# Reshaping a minibinder against a Rubrobacter DUF190 protein

A phenylalanine, surrounded by side chains from both a strand and a helix of the binder, was the landmark of this site. It belonged to the target, a DUF190 domain-containing protein from Rubrobacter, and the binder was a 76-residue miniprotein. All structures and effects described here came from prediction, and real binding may differ.

Target sequence: MSYSDATRARVYLRESAEFRGEPTYRLIVQAFRRAGITDLSVHRGIMGFDRASGVLSSRPLRFHADLPLVVEAVGDREQVESALPEIRSCLSRGLITLSDVQLYVSD

Starting binder: PSEFVRELEALADKLGLEVVYDGPGVPGVRPVTDDPKDPAFNLIPPEGDPEEVVERITDEEWDRLESLMEKIKAEL

This is the structural model for those sequences.
């Protein structure tokens, strides 16, 4: 078993975000997949905010069609970075961050 | 200036929620967006049964969580 170096991207957006009639989170997932990334997840929050939104909440008995999402991708730096231009083109507002991580890899 | 964040973290921990945040000043993180000064703060339920977590949050706890989030956002 060993560790390998990798790059993690996190894309913060709203569940309701759309670009040209398509849900933005789907376009982000597709962009990462086209870049060859297989370590990809979408996390839905119960409450949160970013620059593009006020505080979003899943509190019961309220209209909550719009919750925060975090799309997380882990891959080689080149793979991750190759997806960013497409993601930036469909994400009008939102935070994208990169960080260096180590992946635990079984032999 | 971060007293609301500390309180949010304590309440989230009590409720079994993770505070996930990113932005300027987070160690080892490089923002890629046009305005990297804007952080994101999210409460993420644990894997498993997120509905159970949401259902046990009281109205008072919801009020406090929402108030803290608004105050943190206003500080930024």
């Amino acid at each position: 078993m060993s560790y390998s170096d990798a790059t993690r991207a996190r894309v913060y957006l709203r569940e309701s975000a759309e670009f040209r009639g398509e849900p933005t989170y789907r376009l982000i997932v597709q962009a990462f997949r086209r870049a060859g990334i297989t370590d990809l997840s979408v996390h839905r929050g119960i409450m949160g905010f970013d620059r593009a939104s006020g505080v979003l909440s899943s509190r019961p008995l309220r209209f909550h069609a719009d919750l925060p999402l975090v799309v997380e991708a882990v891959g080689d730096r080149e793979q991750v970075e190759s997806a960013l231009p497409e993601i930036r083109s469909c994400l009008s507002r939102g935070l994208i961050t990169l960080s260096d991580v180590q992946l635990y890899v079984s032999d | 200036p971060s007293e609301f964040v500390r309180e949010l973290e304590a309440l989230a921990d009590k409720l079994g929620l993770e505070v996930v945040y990113d932005g300027p000043g987070v160690p080892g993180v490089r923002p890629v967006t046009d305005d990297p000064k804007d952080p994101a703060f999210n409460l993420i339920p644990p894997e498993g049964d997120p509905e159970e977590v949401v259902e046990r949050i009281t109205d008072e706890e919801w009020d406090r969580l929402e108030s803290l989030m608004e105050k943190i956002k206003a500080e930024l």

At the start, the binder's third strand paired backbone to backbone with target Ile46, Met47 and Phe49, while its third helix covered Met47 and Phe49. Its second strand and the following loop ran along target Ile96 to Leu98. Each trial changed the binder and compared it with the parent, the best design up to that point.

## Trial 1: A40K + I44M

The A40K + I44M variant, set against the parent, was a weaker predicted binder. In the binder's third strand, Ala40 had packed on target Tyr12, and Ile44 had grazed target Arg44 and Gly45. The variant could not be placed reliably on the target. A long, charged lysine may have fitted poorly where a methyl group had sat, but the two changes were not tested separately.

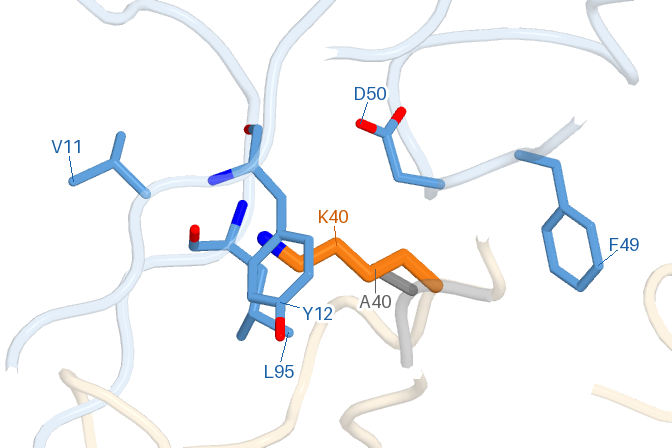
A40K overlaid on the parent's pose, with the old side chain gray, the new one orange, and target residues including Tyr12, Phe49 and Leu95 blue. Only one of the repeated predictions is pictured each time, with dashes for its possible hydrogen bonds; the discussion ignores those that don't recur across predictions.

## Trial 2: D22K + F41V

For D22K + F41V, predicted affinity was lower than the parent's. Asp22, in the binder's first strand, had formed a salt bridge with target Arg10 and hydrogen bonds with Tyr12 and Thr97. Binder Phe41 had paired with and packed on target Phe49. No dependable binding mode emerged. Either putting a positive charge near an arginine or removing the aromatic ring could have been responsible.

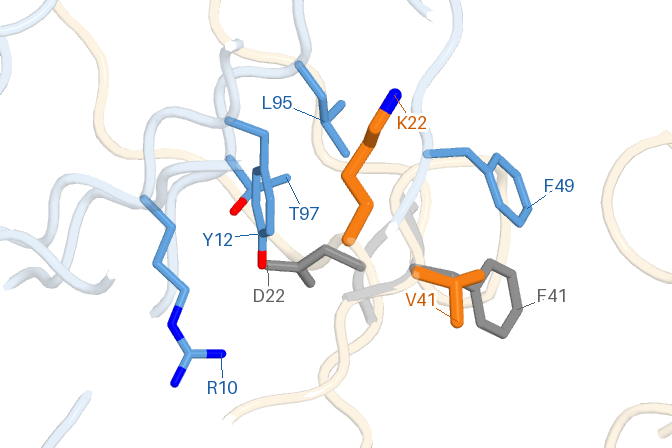
D22K + F41V overlaid on the parent's pose, with target Arg10, Tyr12, Phe49 and Thr97.

## Trial 3: F41L

Once F41L was introduced, the binder was predicted to bind far more weakly, and its position became uncertain. Leucine kept the hydrophobic character of this third-strand residue, so the result suggested that target Phe49 needed more than a greasy neighbor, perhaps the broad, flat face of a ring.

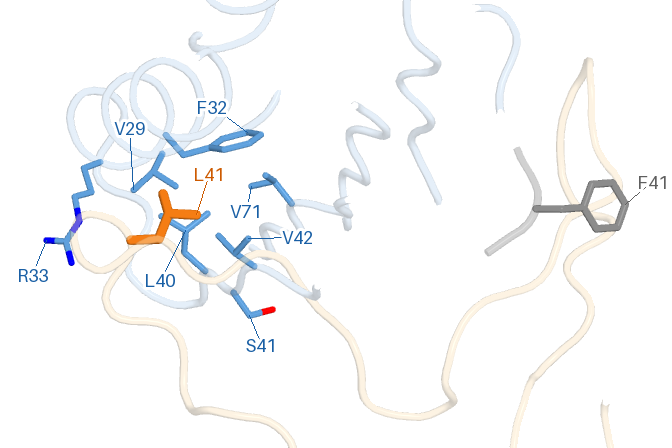
F41L overlaid on the parent's pose, with target residues including Phe32, Leu40, Ser41 and Val42.

## Trial 4: D22M

The D22M variant was expected to be a weaker binder than the parent and had no well-defined placement. Methionine could offer packing, but could not replace the carboxylate that had engaged target Arg10, Tyr12 and Thr97. This single change pointed to those polar interactions as important.

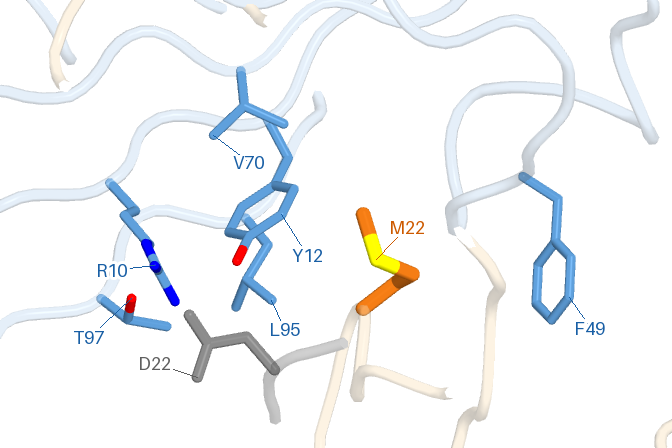
D22M overlaid on the parent's pose, with target residues including Arg10, Tyr12 and Thr97.

## Trial 5: V29L + L43M

Computed affinity for V29L + L43M was far below the parent's. Val29, in the binder's second strand, had packed on target Thr97. Leu43, in the third, had paired with the backbone of target Ile46 and Met47 and packed on the latter. Although both changes were conservative, the complex was no longer modelled convincingly, and the old contacts did not reveal why.

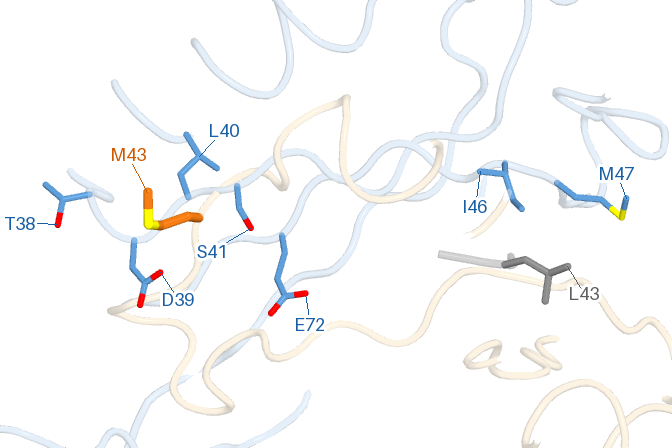
L43M overlaid on the parent's pose, with target residues including Ser41, Ile46 and Met47.

## Trial 6: D38E + F41R

With D38E + F41R in place, predicted binding became far weaker, with no trustworthy arrangement of the partners. Binder loop residue Asp38 had packed against target Arg51 and formed a salt bridge with it. Glutamate kept that charge, whereas arginine replaced the ring that had met target Phe49. Given F41L, position 41 was the likelier cause, though it was not isolated here.

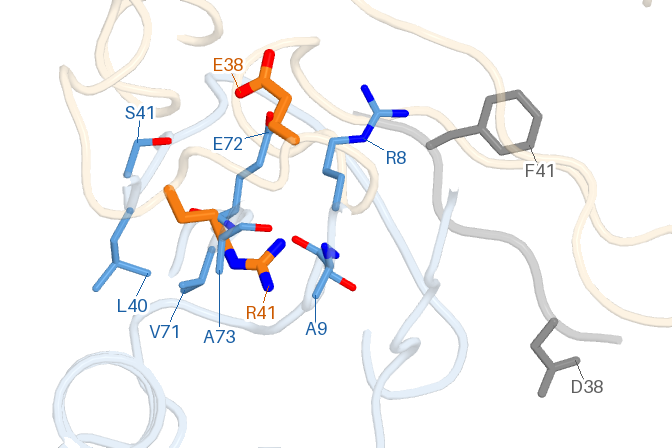
D38E + F41R overlaid on the parent's pose, with target residues including Arg8, Arg10, Leu40 and Glu72.

## Trial 7: F41Y

The F41Y variant, compared with the parent, was a far weaker predicted binder and could not be positioned with confidence. Tyrosine retained the ring and added only a hydroxyl, so aromaticity was not enough. The space beside target Phe49 seemed to call for phenylalanine's particular size, shape and nonpolar edge.

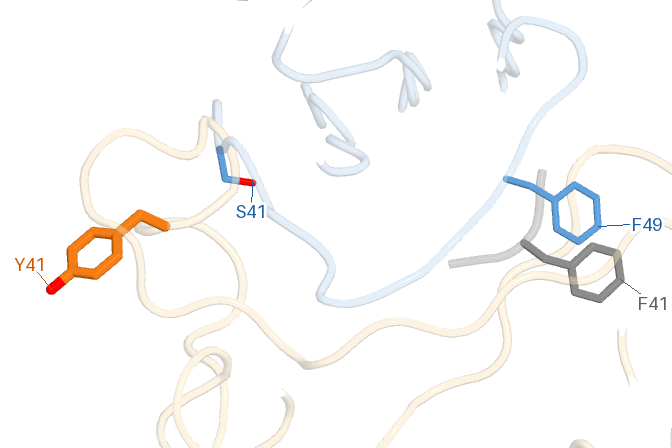
F41Y overlaid on the parent's pose, with target Ser41 and Phe49.

## Trial 8: D22Q + E70L

For D22Q + E70L, modelled affinity was far lower, and the binding mode was unresolved. Glutamine could still make hydrogen bonds, but lacked the charge that binder Asp22 had offered target Arg10. Glu70, in the binder's third helix, had packed on target Val55. Losing the carboxylate at 22 fitted the earlier results, although E70L may have contributed.

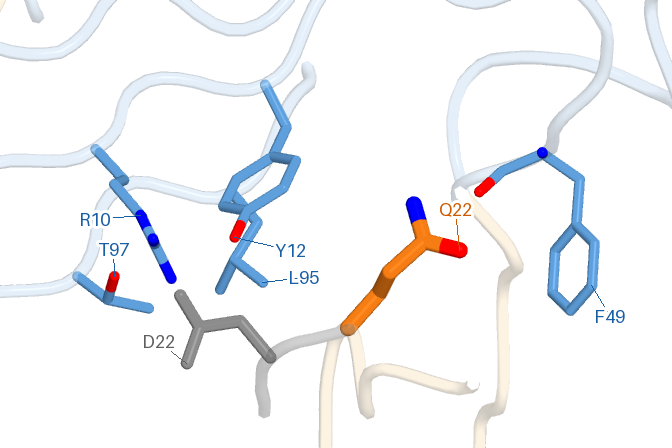
D22Q overlaid on the parent's pose, with target residues including Arg10, Tyr12 and Thr97.

## Trial 9: N42V

Once N42V was introduced, the binder was predicted to bind far more tightly. Asn42, in the third strand, had packed only on target Pro68, whereas valine reached Tyr12, Pro68 and Val70. A branched, strand-favoring hydrocarbon probably suited this largely nonpolar patch better than an amide did. Elsewhere, binder Lys73 gained a hydrogen bond to the backbone of target Asp50, and binder Asp35 lost its salt bridge with target Arg51. This variant became the parent.

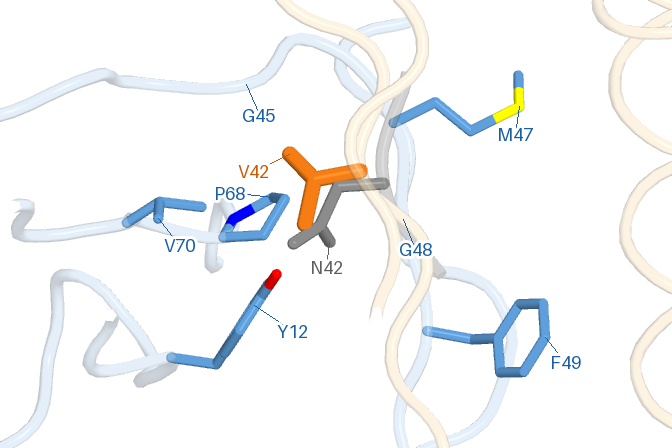
N42V with target residues including Tyr12, Pro68 and Val70.

## Trial 10: D63S

The D63S variant was predicted to bind about as well as the parent. In the binder's third helix, a salt bridge to target Arg59 became a hydrogen bond. Binder Asp35 regained its bridge to target Arg51, while binder Lys73 lost hydrogen bonds to the target backbone. Binder Asp59 and Glu66 also served target Arg59, which may have made this charge dispensable. The parent was kept.

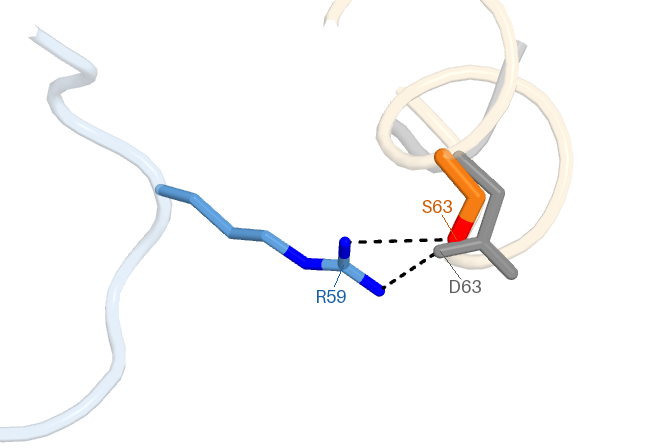
D63S with target Arg59.

## Trial 11: L43N + K73F

Expected affinity for L43N + K73F was far lower than the parent's, and no credible complex formed. Asparagine put a polar group where binder Leu43 had packed on target Met47. Lys73, in the binder's third helix, had packed on target Phe49 and hydrogen-bonded to the backbone of Asp50 and Ser53, bonds that a phenylalanine side chain could not make. Either loss may have mattered.

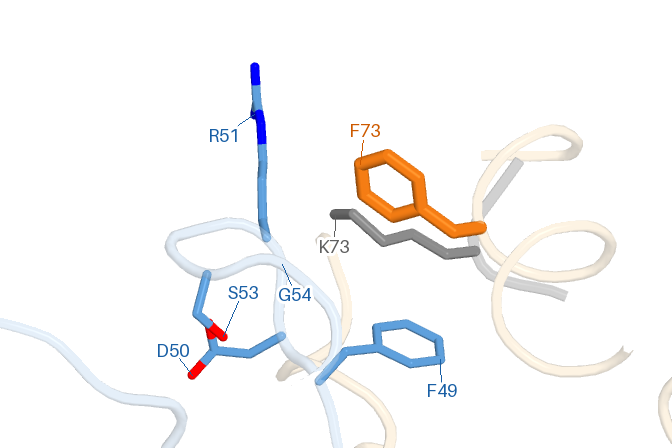
K73F overlaid on the parent's pose, with target residues including Phe49, Asp50 and Ser53.

## Trial 12: V29T + P39Y

With V29T + P39Y added, predicted binding became tighter. Binder loop residue Pro39 had only brushed the target, but tyrosine packed on target Phe49, Asp50 and Arg51 and made a backbone hydrogen bond with Arg51, helped by an amide hydrogen that proline lacks. Binder Thr29 gave up valine's packing on target Thr97, and binder Val32 gained packing on target Leu84. Tyrosine looked the likelier source of the gain, but neither change was tried alone. Both were carried forward.

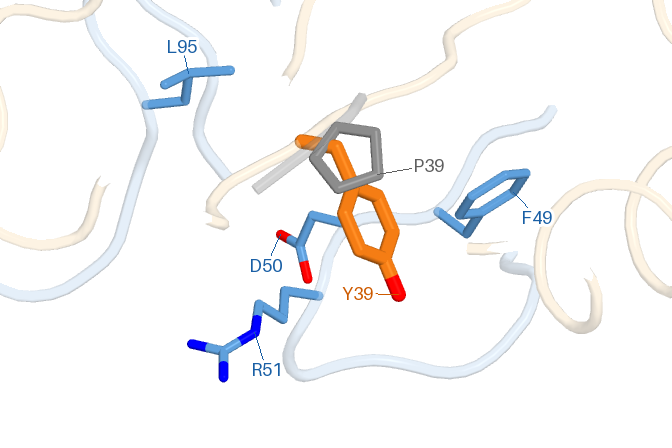
P39Y with target Phe49, Asp50, Arg51 and Leu95.

## Trial 13: P50D

The P50D variant and the parent were equivalent binders in the prediction. Pro50, in the binder's second helix, had lightly touched target Ile46, and aspartate formed a salt bridge with target Arg44. Such a bridge competes with water, which may explain the lack of a clear gain. The parent stayed.

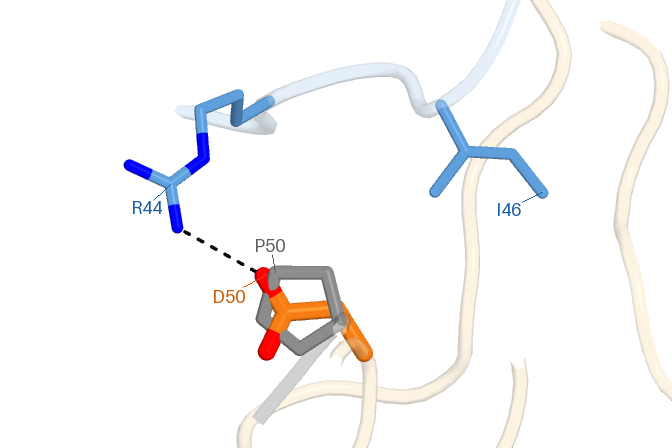
P50D with target Arg44 and Ile46.

## Trial 14: Y21E

For Y21E, computed affinity fell below the parent's. Tyr21, in the binder's first strand, had only skimmed target Arg10 and Tyr12, and glutamate made no lasting contact. However, neighboring Val20 lost its packing on target Arg10, and Asp22 lost its salt bridge to it. The tyrosine may have helped hold that strand in position. The change was dropped.

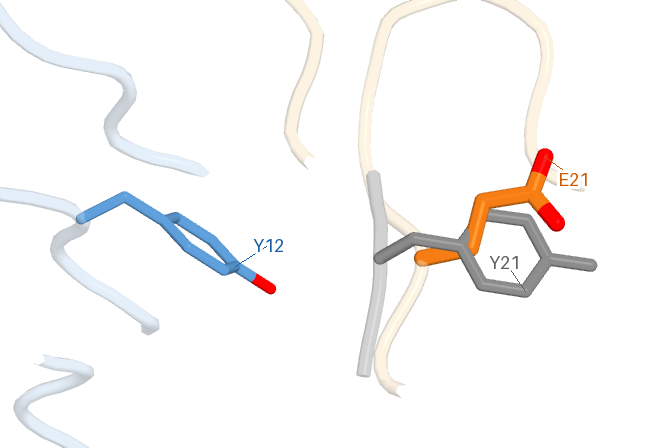
Y21E with target Tyr12.

## Trial 15: P31I + L76I

Once P31I + L76I was introduced, predicted binding was neither tighter nor weaker. In the binder's second strand, isoleucine packed on target Leu95, which proline had hardly reached. At the binder's C terminus, Ile76 packed on target Phe49 as leucine had. Binder Thr29 and Thr33 gained hydrogen bonds, but Val20, Arg30 and Val32 lost some packing, perhaps an even trade. The parent was retained.

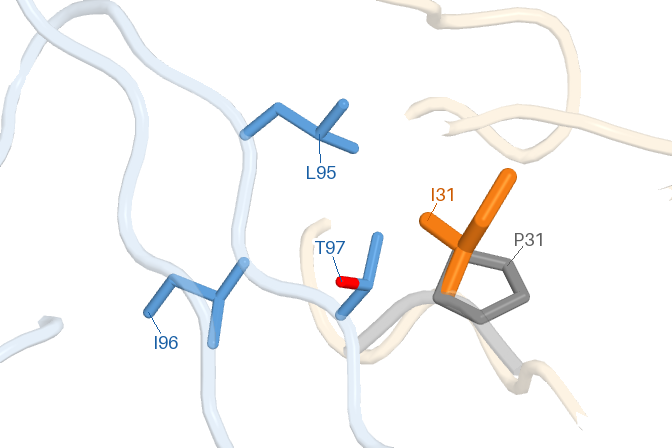
P31I with target Leu95, Ile96 and Thr97.

## Trial 16: P31I + P50D

The P31I + P50D variant, set against the parent, was a stronger predicted binder. Binder Ile31 again packed on target Leu95, and Asp50 again bridged to target Arg44. Binder Thr29 packed on target Thr97 and hydrogen-bonded to Ser99, while binder Thr33 bonded to the backbone of target Ile96. Binder Arg30 and Val32 again lost some packing. Two modest benefits may have added up, or L76I may have masked a gain earlier. This variant became the parent.

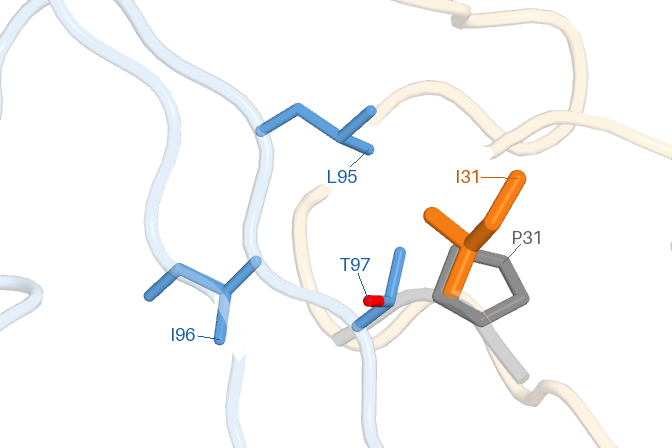
P31I with target Leu95, Ile96 and Thr97.

## Trial 17: E70D + I72N

Modelled affinity for E70D + I72N was far lower than the parent's. In the binder's third helix, Glu70 had packed on target Val55 and Ile72 on Phe49, and neither replacement kept a stable contact. Binder Met69 also lost target Phe49. Short polar residues probably covered this hydrophobic surface poorly, and both tend to destabilize helices. The pair was discarded.

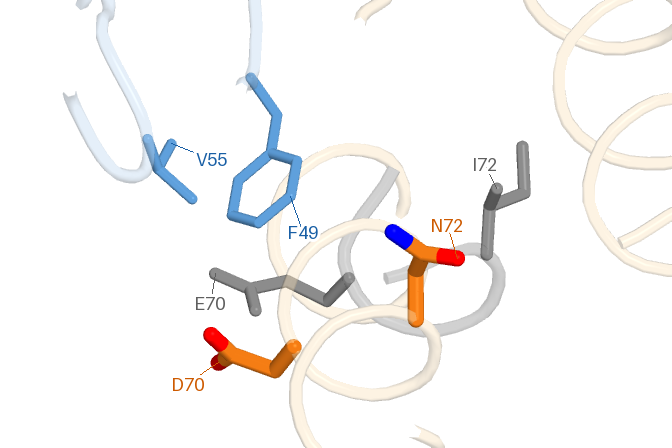
E70D + I72N with target Phe49 and Val55.

## Trial 18: E47L + I57S

With E47L + I57S in place, the binder was expected to bind more weakly. These binder loop residues had made only glancing contact, Glu47 with target His43 and Ile57 with target Ile46, and their replacements held no consistent contact. Binder Val54 lost its packing on target Ile46 and Pro60, and binder Trp62 lost Pro60 too, suggesting that one or both loops had supported the nearby helices. The parent was kept.

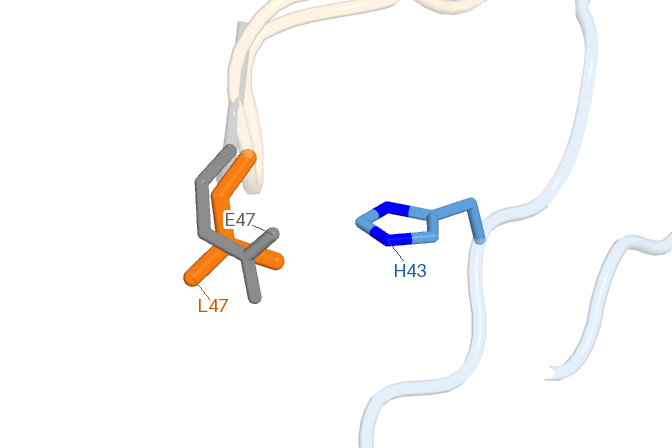
E47L with target His43.

## The final design

The best design came from trial 16 and carried V29T + P31I + P39Y + N42V + P50D. It had a confidently modelled interface and far stronger predicted binding than the starting binder.

Final binder: PSEFVRELEALADKLGLEVVYDGPGVPGTRIVTDDPKDYAFVLIPPEGDDEEVVERITDEEWDRLESLMEKIKAEL

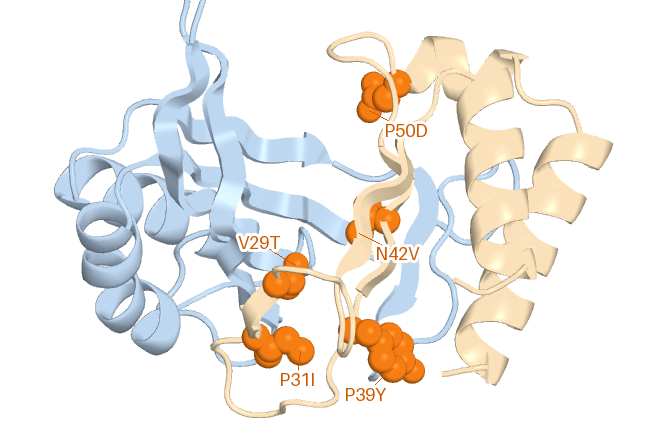
The final complex, with the target pale blue, the binder pale orange, and side chains that differ from the start as orange spheres.

## What this target wants from a binder

The predictions favored a binder strand paired with target Ile46 to Phe49, carrying phenylalanine at binder position 41 and a compact hydrophobic residue, valine, at 42 against target Tyr12, Pro68 and Val70. They also favored aspartate at binder position 22, facing target Arg10, Tyr12 and Thr97. Paired changes supported, less directly, keeping binder Ala40 and Leu43 and the helical cover that Glu70, Ile72 and Lys73 gave target Phe49 and Val55.

Around that core, the predictions favored binder Tyr39 beside target Phe49 to Arg51, introduced with Thr29, and binder Ile31 on target Leu95, together with an aspartate at 50 facing target Arg44. Binder position 63 tolerated serine. They disfavored replacing Phe41 even with close relatives, removing the charge at 22, and placing short polar residues over the target's hydrophobic patch. Lightly contacting residues such as binder Tyr21 also deserved caution, since they appeared to position the neighbors that carried the interface.